# Tuning a nanobody against YgiN

The target is the quinol monooxygenase YgiN from Pseudonocardia endophytica.

Target sequence: MVARYRTAPADADDVARLLVDYAPQVRDEPGCVSFVAARSPDDPASFVLLEHYRDQSAFDQHVNSEHYAAVARDKIRPLLTERAVEFYDTVE

Starting nanobody, numbered sequentially along the chain: QVQLVESGGGLVQAGGSLRLSCAASGSIADSYETGWYRQAPGKQRELVAAIDSYGGIRYADSVKGRFTLSRDNAKNTVYLQMNSLKPEDTAVYYCNVLSPLMYWGQGTQVTVSS

Computed backbone of the complex, before any changes:
Amino acid sequence: MVARYRTAPADADDVARLLVDYAPQVRDEPGCVSFVAARSPDDPASFVLLEHYRDQSAFDQHVNSEHYAAVARDKIRPLLTERAVEFYDTVE
Amino acid sequence: QVQLVESGGGLVQAGGSLRLSCAASGSIADSYETGWYRQAPGKQRELVAAIDSYGGIRYADSVKGRFTLSRDNAKNTVYLQMNSLKPEDTAVYYCNVLSPLMYWGQGTQVTVSS
Repeated sequence: MVARYRTAPADADDVARLLVDYAPQVRDEPGCVSFVAARSPDDPASFVLLEHYRDQSAFDQHVNSEHYAAVARDKIRPLLTERAVEFYDTVE
Repeated sequence: QVQLVESGGGLVQAGGSLRLSCAASGSIADSYETGWYRQAPGKQRELVAAIDSYGGIRYADSVKGRFTLSRDNAKNTVYLQMNSLKPEDTAVYYCNVLSPLMYWGQGTQVTVSS
């Protein structure tokens, strides 16, 4: 899964800090293979999240987790002006 | 694509009630999450209430017991019933829909006078 975030410029540092707090909690999920949050060096209000879950059940557990609700939904989401998600299967 | 139109805001005295509506134009049949967020002057936008794809409803602690989120699927509309309003509830209220893409409404002003 690839997620792309955009924030208002004034909120960008707060979103970066929230992602620093959030990322370890996602990585601790049994079904999380990897989670990387990156911020554009040329546009500090632009972020990309590279997320890999073992299967659909693992992704469903991720979106139903307490840290997803508490951080991603309740804290990060309100600070985003744009959010887009694209799903991929690994090639092998 | 989805367009969201909020209505029902206004000026109300403390202890009063308002009902916000968010009418969606376009398809949100497969929306993952729908909810209300608010932004008070000089503050960041924050969650008020949201419903997920499994029907679970989450409220901010500051509004629990006073606000009720509901959805009318036939009308493609989400409601926020706000009771026992306080001056601290003064903000612009935004509807948000997460359906593969995220959409924000333009916002409706709620002002609670003491």

All structures and outcomes here are computed predictions of the binding interface, not measurements.

## CDR2 and CDR3 against the helices and strand

Problem 1. Arg58Met with Asn96Arg in the binder: good idea or bad idea for binding?

Solution. Bad idea; predicted binding drops sharply, and the starting design remains the incumbent, the best so far. Arg58, in CDR2, forms a salt bridge with target Asp74 and rests against target Ala69, while Asn96, in CDR3, grazes target Arg77. The variant cannot be placed reliably. Losing the bridge or putting one arginine beside another could be responsible.

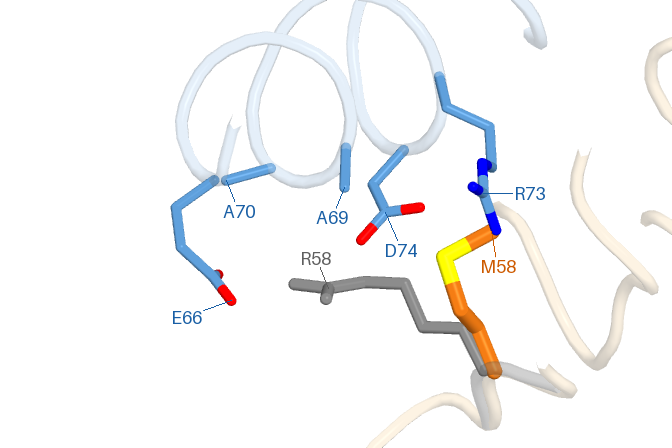
Arg58Met laid onto the earlier pose near target Glu66, Arg73 and Asp74, with the old side chain gray, the new one orange and target residues blue. Each close-up shows one of several predicted models, with close polar atoms joined by dashes; some don't hold up in repeat predictions, and the text doesn't count them.

Problem 2. Classify Leu101Val as affinity-enhancing, affinity-reducing or neutral.

Solution. Affinity-enhancing in the prediction, so it becomes the incumbent. In CDR3, leucine lies against target Ala84, whereas valine only brushes target Arg83 and Ala84. These lighter contacts do not explain the gain.

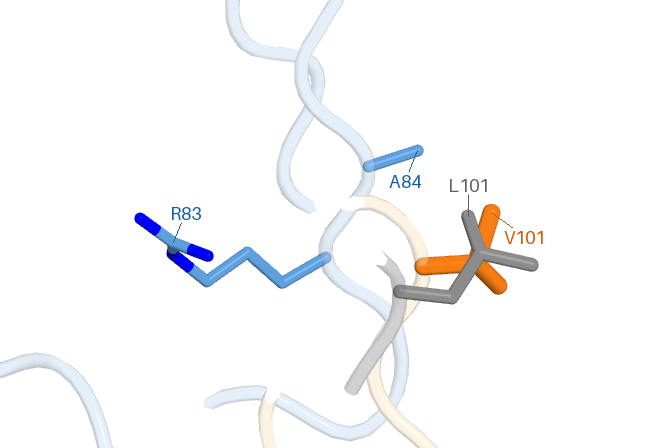
Leu101Val beside target Arg83 and Ala84.

Problem 3. Can Val101His be regarded as beneficial for engaging the target?

Solution. No, it is predicted to be detrimental, and valine stays. Histidine packs against target Ala84 and Val85, but binder Pro100 trades its backbone hydrogen bond with target Val85 for one to target Arg83. In this background, the disturbed backbone pairing may outweigh the added packing.

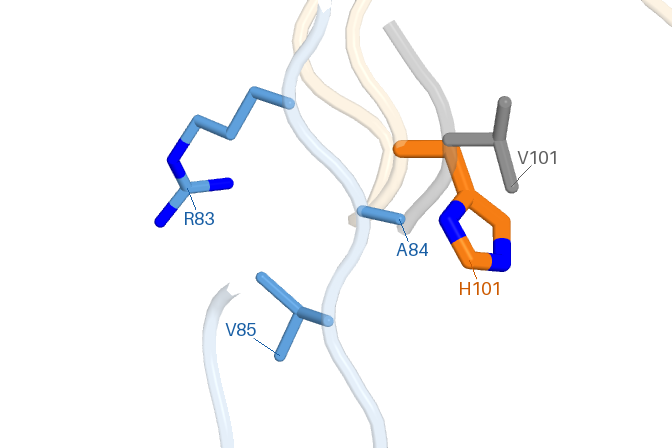
Val101His with target Arg83, Ala84 and Val85.

Problem 4. True or false: compared with the incumbent, Leu98Asp with Pro100Thr changes binding very little.

Solution. False; predicted binding improves, and both CDR3 mutations are kept. Leu98 merely lies against target Arg77 and Arg83, while aspartate forms salt bridges with both. Thr100 preserves the backbone bond with target Val85 and also packs against it. Binder Arg45 and Ser99 gain hydrogen bonds to target Leu80 and Arg83, respectively. Charge pairing is a plausible reason, though neither mutation is tested alone.

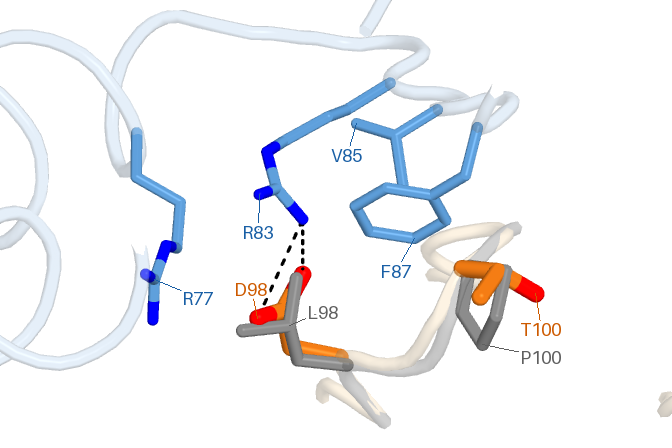
Leu98Asp and Pro100Thr with target Arg77, Arg83, Val85 and Phe87.

## CDR1, CDR2 and the tip of CDR3

Problem 5. Ala29His, Ser53Ile and Val101His together: good idea or bad idea?

Solution. Bad idea; computed binding drops, and the incumbent stands. Binder positions 29 in CDR1 and 53 in CDR2 make no lasting target contact before or after. His101 settles against target Ala84, which valine only skims. Nothing in these contacts accounts for the loss.

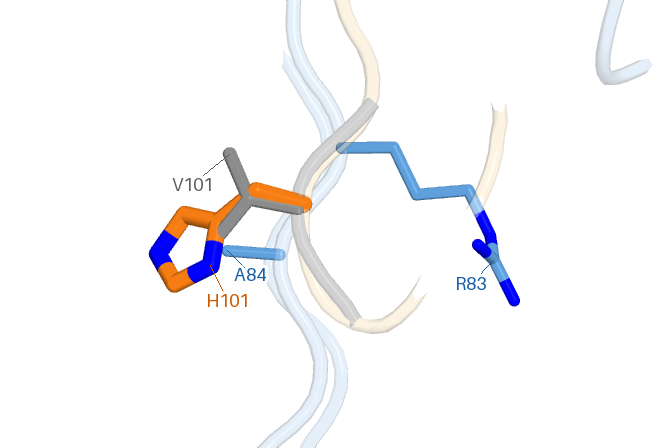
Val101His next to target Arg83 and Ala84.

Problem 6. Is Arg58Ile with Thr100Val affinity-enhancing, affinity-reducing or neutral?

Solution. Strongly affinity-reducing, as modelled, so both are dropped. Val100 keeps threonine's backbone bond and packing with target Val85. Ile58 still touches target Arg73 and removes a positive charge near target Arg73 and Arg77, but it cannot bridge to target Asp74. That bridge seems to matter more than the repulsion relieved.

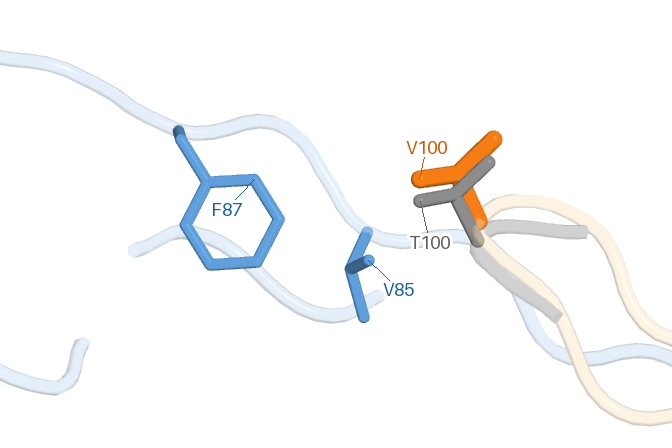
Thr100Val near target Val85 and Phe87.

Problem 7. Can Tyr32Lys, Glu33Gln and Thr100Tyr together be considered beneficial?

Solution. No, the prediction finds them detrimental, and none is kept. In CDR1, Lys32 loses tyrosine's faint contact with target Phe87, and neutral Gln33 gives up glutamate's salt bridge with target Arg77. Tyr100 holds the backbone bond but shifts its packing from target Val85 to Phe87. The missing salt bridge is a likely contributor.

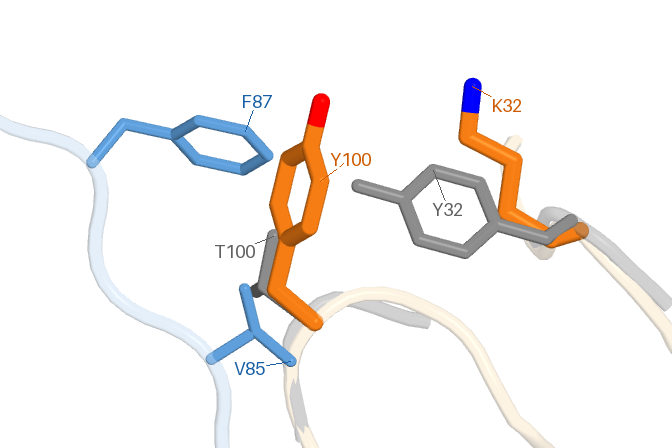
Thr100Tyr and Tyr32Lys with target Val85 and Phe87.

Problem 8. True or false: Tyr32Trp with Thr100Tyr changes binding very little.

Solution. True in the prediction, so the incumbent stays. Trp32 reaches further than tyrosine and packs against target Val85 and Phe87. Tyr100 also meets Phe87 while keeping its backbone bond. Extra aromatic contact here appears to buy little, and the previous trial's loss more probably comes from its CDR1 mutations.

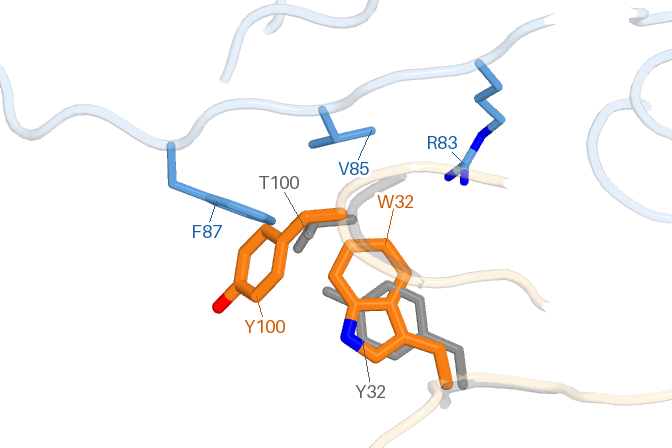
Thr100Tyr and Tyr32Trp near target Arg83, Val85 and Phe87.

## CDR3 along the strand, and the loops beside it

Problem 9. Asp98Leu, Thr100Leu and Met102Asp: good idea or bad idea for binding?

Solution. Bad idea; predicted binding falls steeply, and the incumbent is retained. No dependable pose emerges, so only the old contacts offer clues. Leu98 cannot make aspartate's salt bridges, and position 100 is paired with target Val85. Met102 nestles among target Arg77, Leu80, Glu82 and Arg83, where a short, charged aspartate probably replaces it poorly.

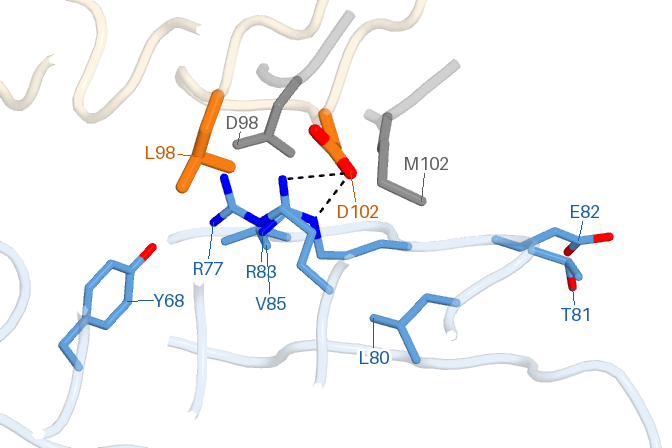
Met102Asp and Asp98Leu among target Arg77, Leu80, Glu82 and Arg83.

Problem 10. Classify Val101Lys with Met102Thr as affinity-enhancing, affinity-reducing or neutral.

Solution. Affinity-reducing by a large predicted margin; neither is adopted. Lys101 packs against target Ala84. Thr102 retains the backbone bond and packing with target Arg83 but loses methionine's contacts with target Arg77, Leu80 and Glu82. This suggests that the site needs a long, nonpolar side chain, although the lysine may share the blame.

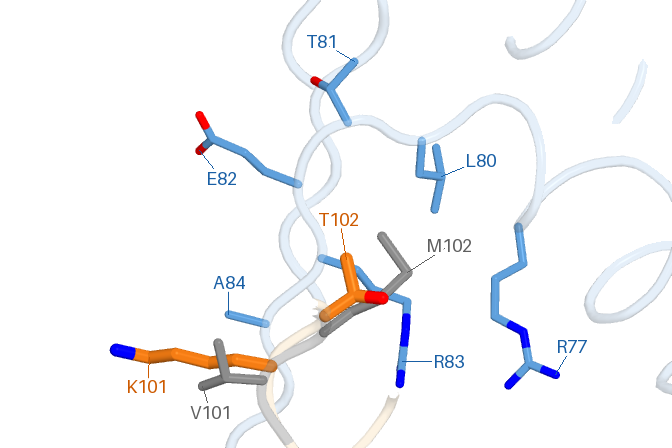
Met102Thr and Val101Lys along target Arg77 and Leu80 to Ala84.

Problem 11. Does Asp52Gly count as beneficial for engaging the target?

Solution. No, it is computed to be detrimental, and aspartate stays. Neither residue at this CDR2 position holds a target contact, so the effect is presumably indirect. Binder Glu33 gains a salt bridge with target Arg73, but in the framework Arg45 loses its hydrogen bond to target Leu80 and Trp104 its contact with target Thr81.

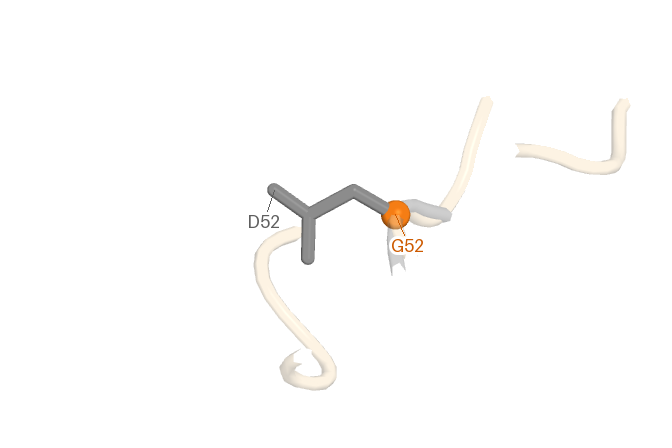
Asp52Gly, with the old binder laid onto the new pose and no target residue near enough to draw.

Problem 12. True or false: Glu33Pro with Ser99Gln makes little difference to binding.

Solution. False; predicted binding deteriorates, and the incumbent holds. Gln99 makes the same backbone hydrogen bond to target Arg83 as serine. Pro33 loses the salt bridge with target Arg77, and new packing by binder Arg45, Leu47 and Tyr54 apparently fails to compensate. As in trial 7, an acid seems preferable at position 33.

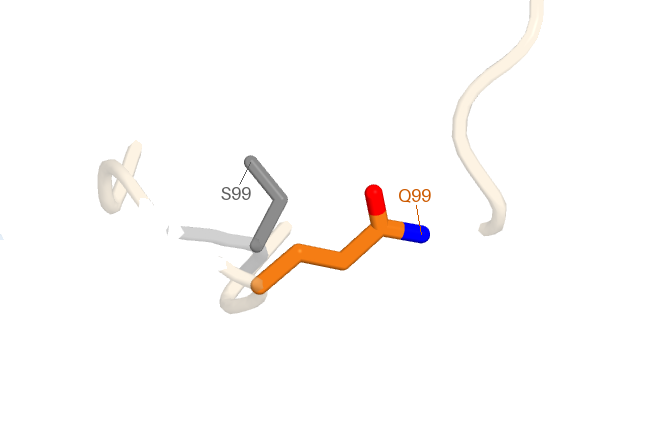
Ser99Gln, with no target residue close enough to be shown.

Problem 13. Thr34Ala, Ser53Ile and Val101His: good idea or bad idea?

Solution. Good idea; predicted affinity rises, and all three enter the incumbent. Binder positions 34 and 53 stay clear of the target, while His101 packs against target Ala84. Binder Glu33 gains a hydrogen bond to target Tyr68, and Arg45 and Leu47 pack against target Pro78 and Asp74, respectively. Trial 5 differs only in carrying Ala29His instead of Thr34Ala, so that CDR1 difference may alter how the loop sits.

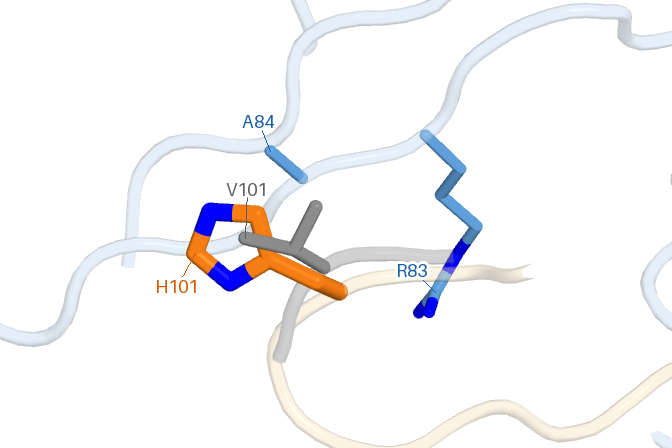
Val101His alongside target Arg83 and Ala84.

Problem 14. In this incumbent, is Asp52Gly affinity-enhancing, affinity-reducing or neutral?

Solution. Affinity-enhancing, by prediction, and it is carried forward. Aspartate and glycine both just graze target Arg73, but binder Arg58 now also packs against target Ala70. The same mutation loses in trial 11, so its effect seems to depend on its surroundings, perhaps the newly changed binder residues 34 and 53.

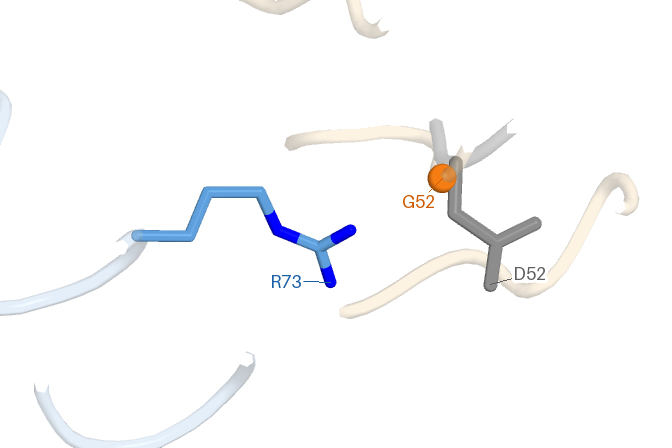
Asp52Gly near target Arg73.

## Around the target's charged helix face

Problem 15. Can Arg58Lys be regarded as beneficial?

Solution. No, it is predicted to be detrimental, and arginine stays. Arg58 now bridges target Glu66 and Asp74 and packs against target Ala69, Ala70 and Asp74. Lysine keeps only the Asp74 contacts, and binder Glu33 loses its bridge with target Arg73. Positive charge alone seems insufficient: arginine's broad guanidinium group can engage more partners.

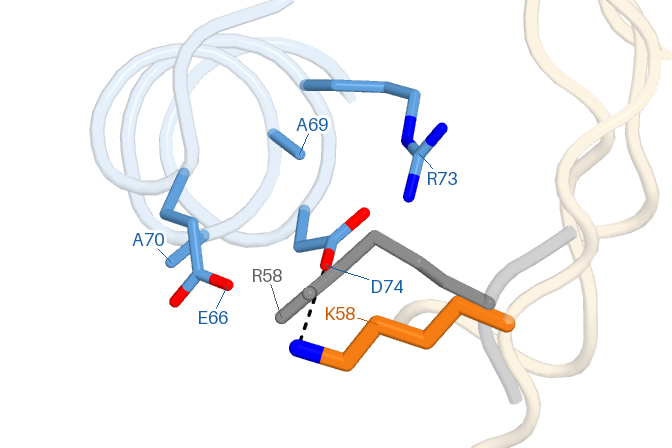
Arg58Lys among target Glu66, Ala69, Ala70, Arg73 and Asp74.

Problem 16. True or false: Asn96Lys changes binding very little.

Solution. False; predicted binding deteriorates badly, and the mutation is discarded. Asparagine only brushes target Arg77, yet the lysine variant has no reliable pose. A long, positive side chain probably repels or crowds that arginine, which would also fit Asn96Arg in trial 1.

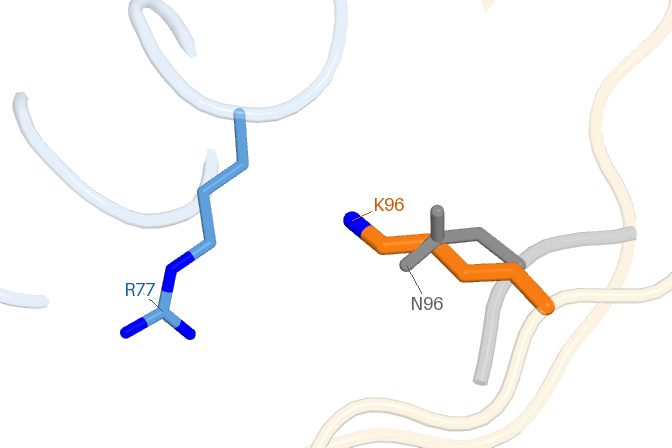
Asn96Lys beside target Arg77.

Problem 17. Tyr54Asn, Asn96Lys and Asp98Gly: good idea or bad idea?

Solution. Bad idea; computed binding drops sharply, leaving the incumbent in place. The pose is again uncertain. The mutations remove Tyr54's ring from target Asn64 and Asp98's charge from target Arg77 and Arg83. Since Asn96Lys alone causes a large predicted loss, the trial says little about the other two.

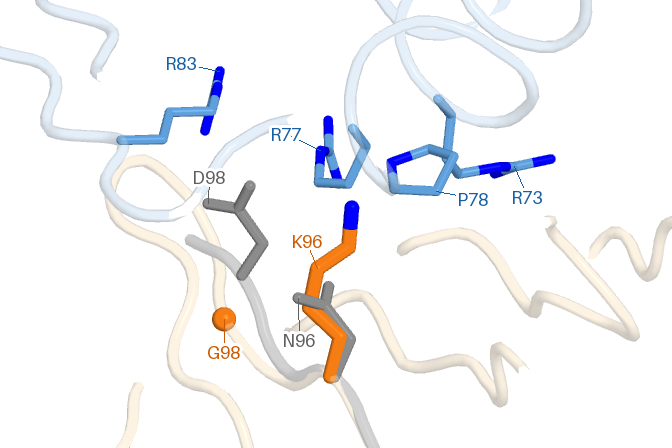
Asn96Lys and Asp98Gly laid onto the earlier pose, with target Arg73, Arg77, Pro78 and Arg83.

Problem 18. Classify Tyr54Leu, Thr100Trp and His101Gln together as affinity-enhancing, affinity-reducing or neutral.

Solution. Neutral in the prediction, so nothing is carried forward. Leu54 meets target Asn64 as tyrosine does. Trp100 keeps its backbone bond and adds packing against target Phe59, Val85 and Phe87. Gln101 touches the strand more lightly than histidine, and binder Ser99 loses its bond to target Arg83. Gains and losses may cancel.

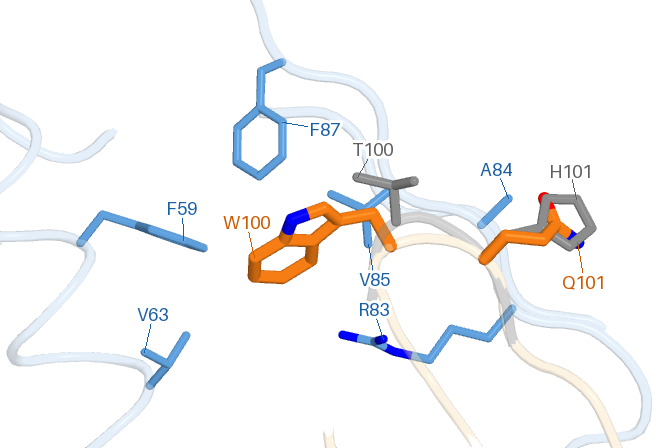
Thr100Trp and His101Gln with target Phe59, Arg83, Ala84, Val85 and Phe87.

Problem 19. Can Gly56Tyr, Arg58Lys and Thr100Asn together be regarded as beneficial?

Solution. No, they are predicted to be very detrimental, and the incumbent stands. Binder position 56, in CDR2, has no stable target contact either way, and Asn100 retains the backbone bond with target Val85. Lys58 again bridges target Asp74 without Glu66, and binder Glu33 again loses its bridge with target Arg73. The loss exceeds that of Arg58Lys alone, and the contacts do not show why.

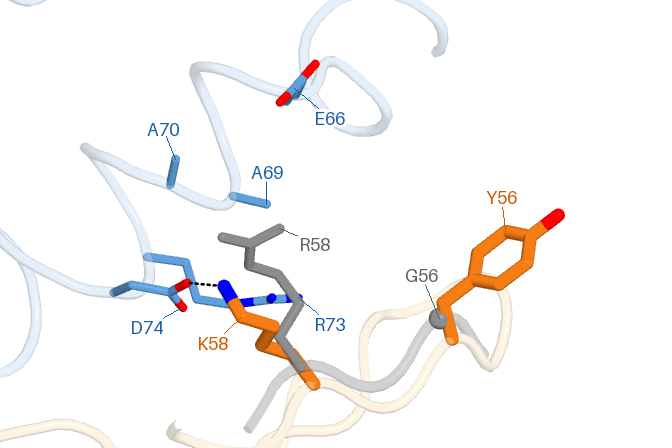
Arg58Lys and Gly56Tyr with target Glu66, Ala69, Ala70, Arg73 and Asp74.

## What the target wants

The best design comes from trial 14 and carries Thr34Ala, Asp52Gly, Ser53Ile, Leu98Asp, Pro100Thr and Leu101His. Its interface is modelled with confidence, and its predicted binding is far better than the starting design's.

Final sequence: QVQLVESGGGLVQAGGSLRLSCAASGSIADSYEAGWYRQAPGKQRELVAAIGIYGGIRYADSVKGRFTLSRDNAKNTVYLQMNSLKPEDTAVYYCNVDSTHMYWGQGTQVTVSS

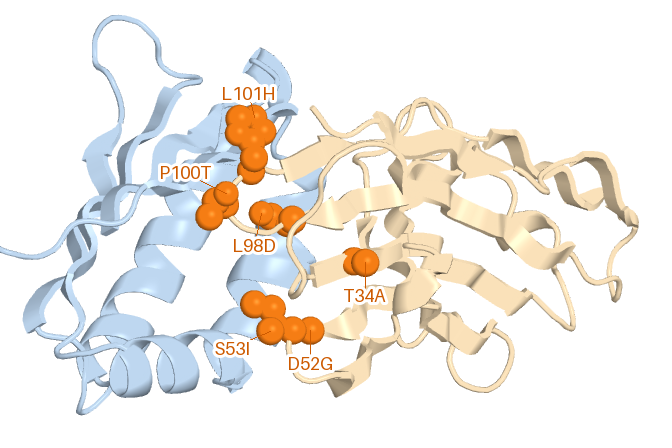
The final complex, with the target pale blue, the binder pale orange and side chains that differ from the start as orange spheres.

The predictions favor matched charges: binder Glu33 facing target Arg73 and Arg77, binder Asp98 between target Arg77 and Arg83, and binder Arg58 spanning target Glu66 and Asp74. Along the target's strand, they favor backbone hydrogen bonds from binder positions 99, 100 and 102, with methionine's long, nonpolar side chain at 102. Position 100 tolerates aromatic residues without clear gain, while the choices at 52 and 101 depend on context.

The binder's framework also contributes, though it is never mutated here. Tyr37, Arg45 and Trp104 surround target Pro78, and Gln44 hydrogen-bonds to target Asp11 and Asp14.

The predictions argue against a positive charge at binder position 96, a short polar residue at 102, removing the acid at 33 or 98, and replacing Arg58, even with lysine.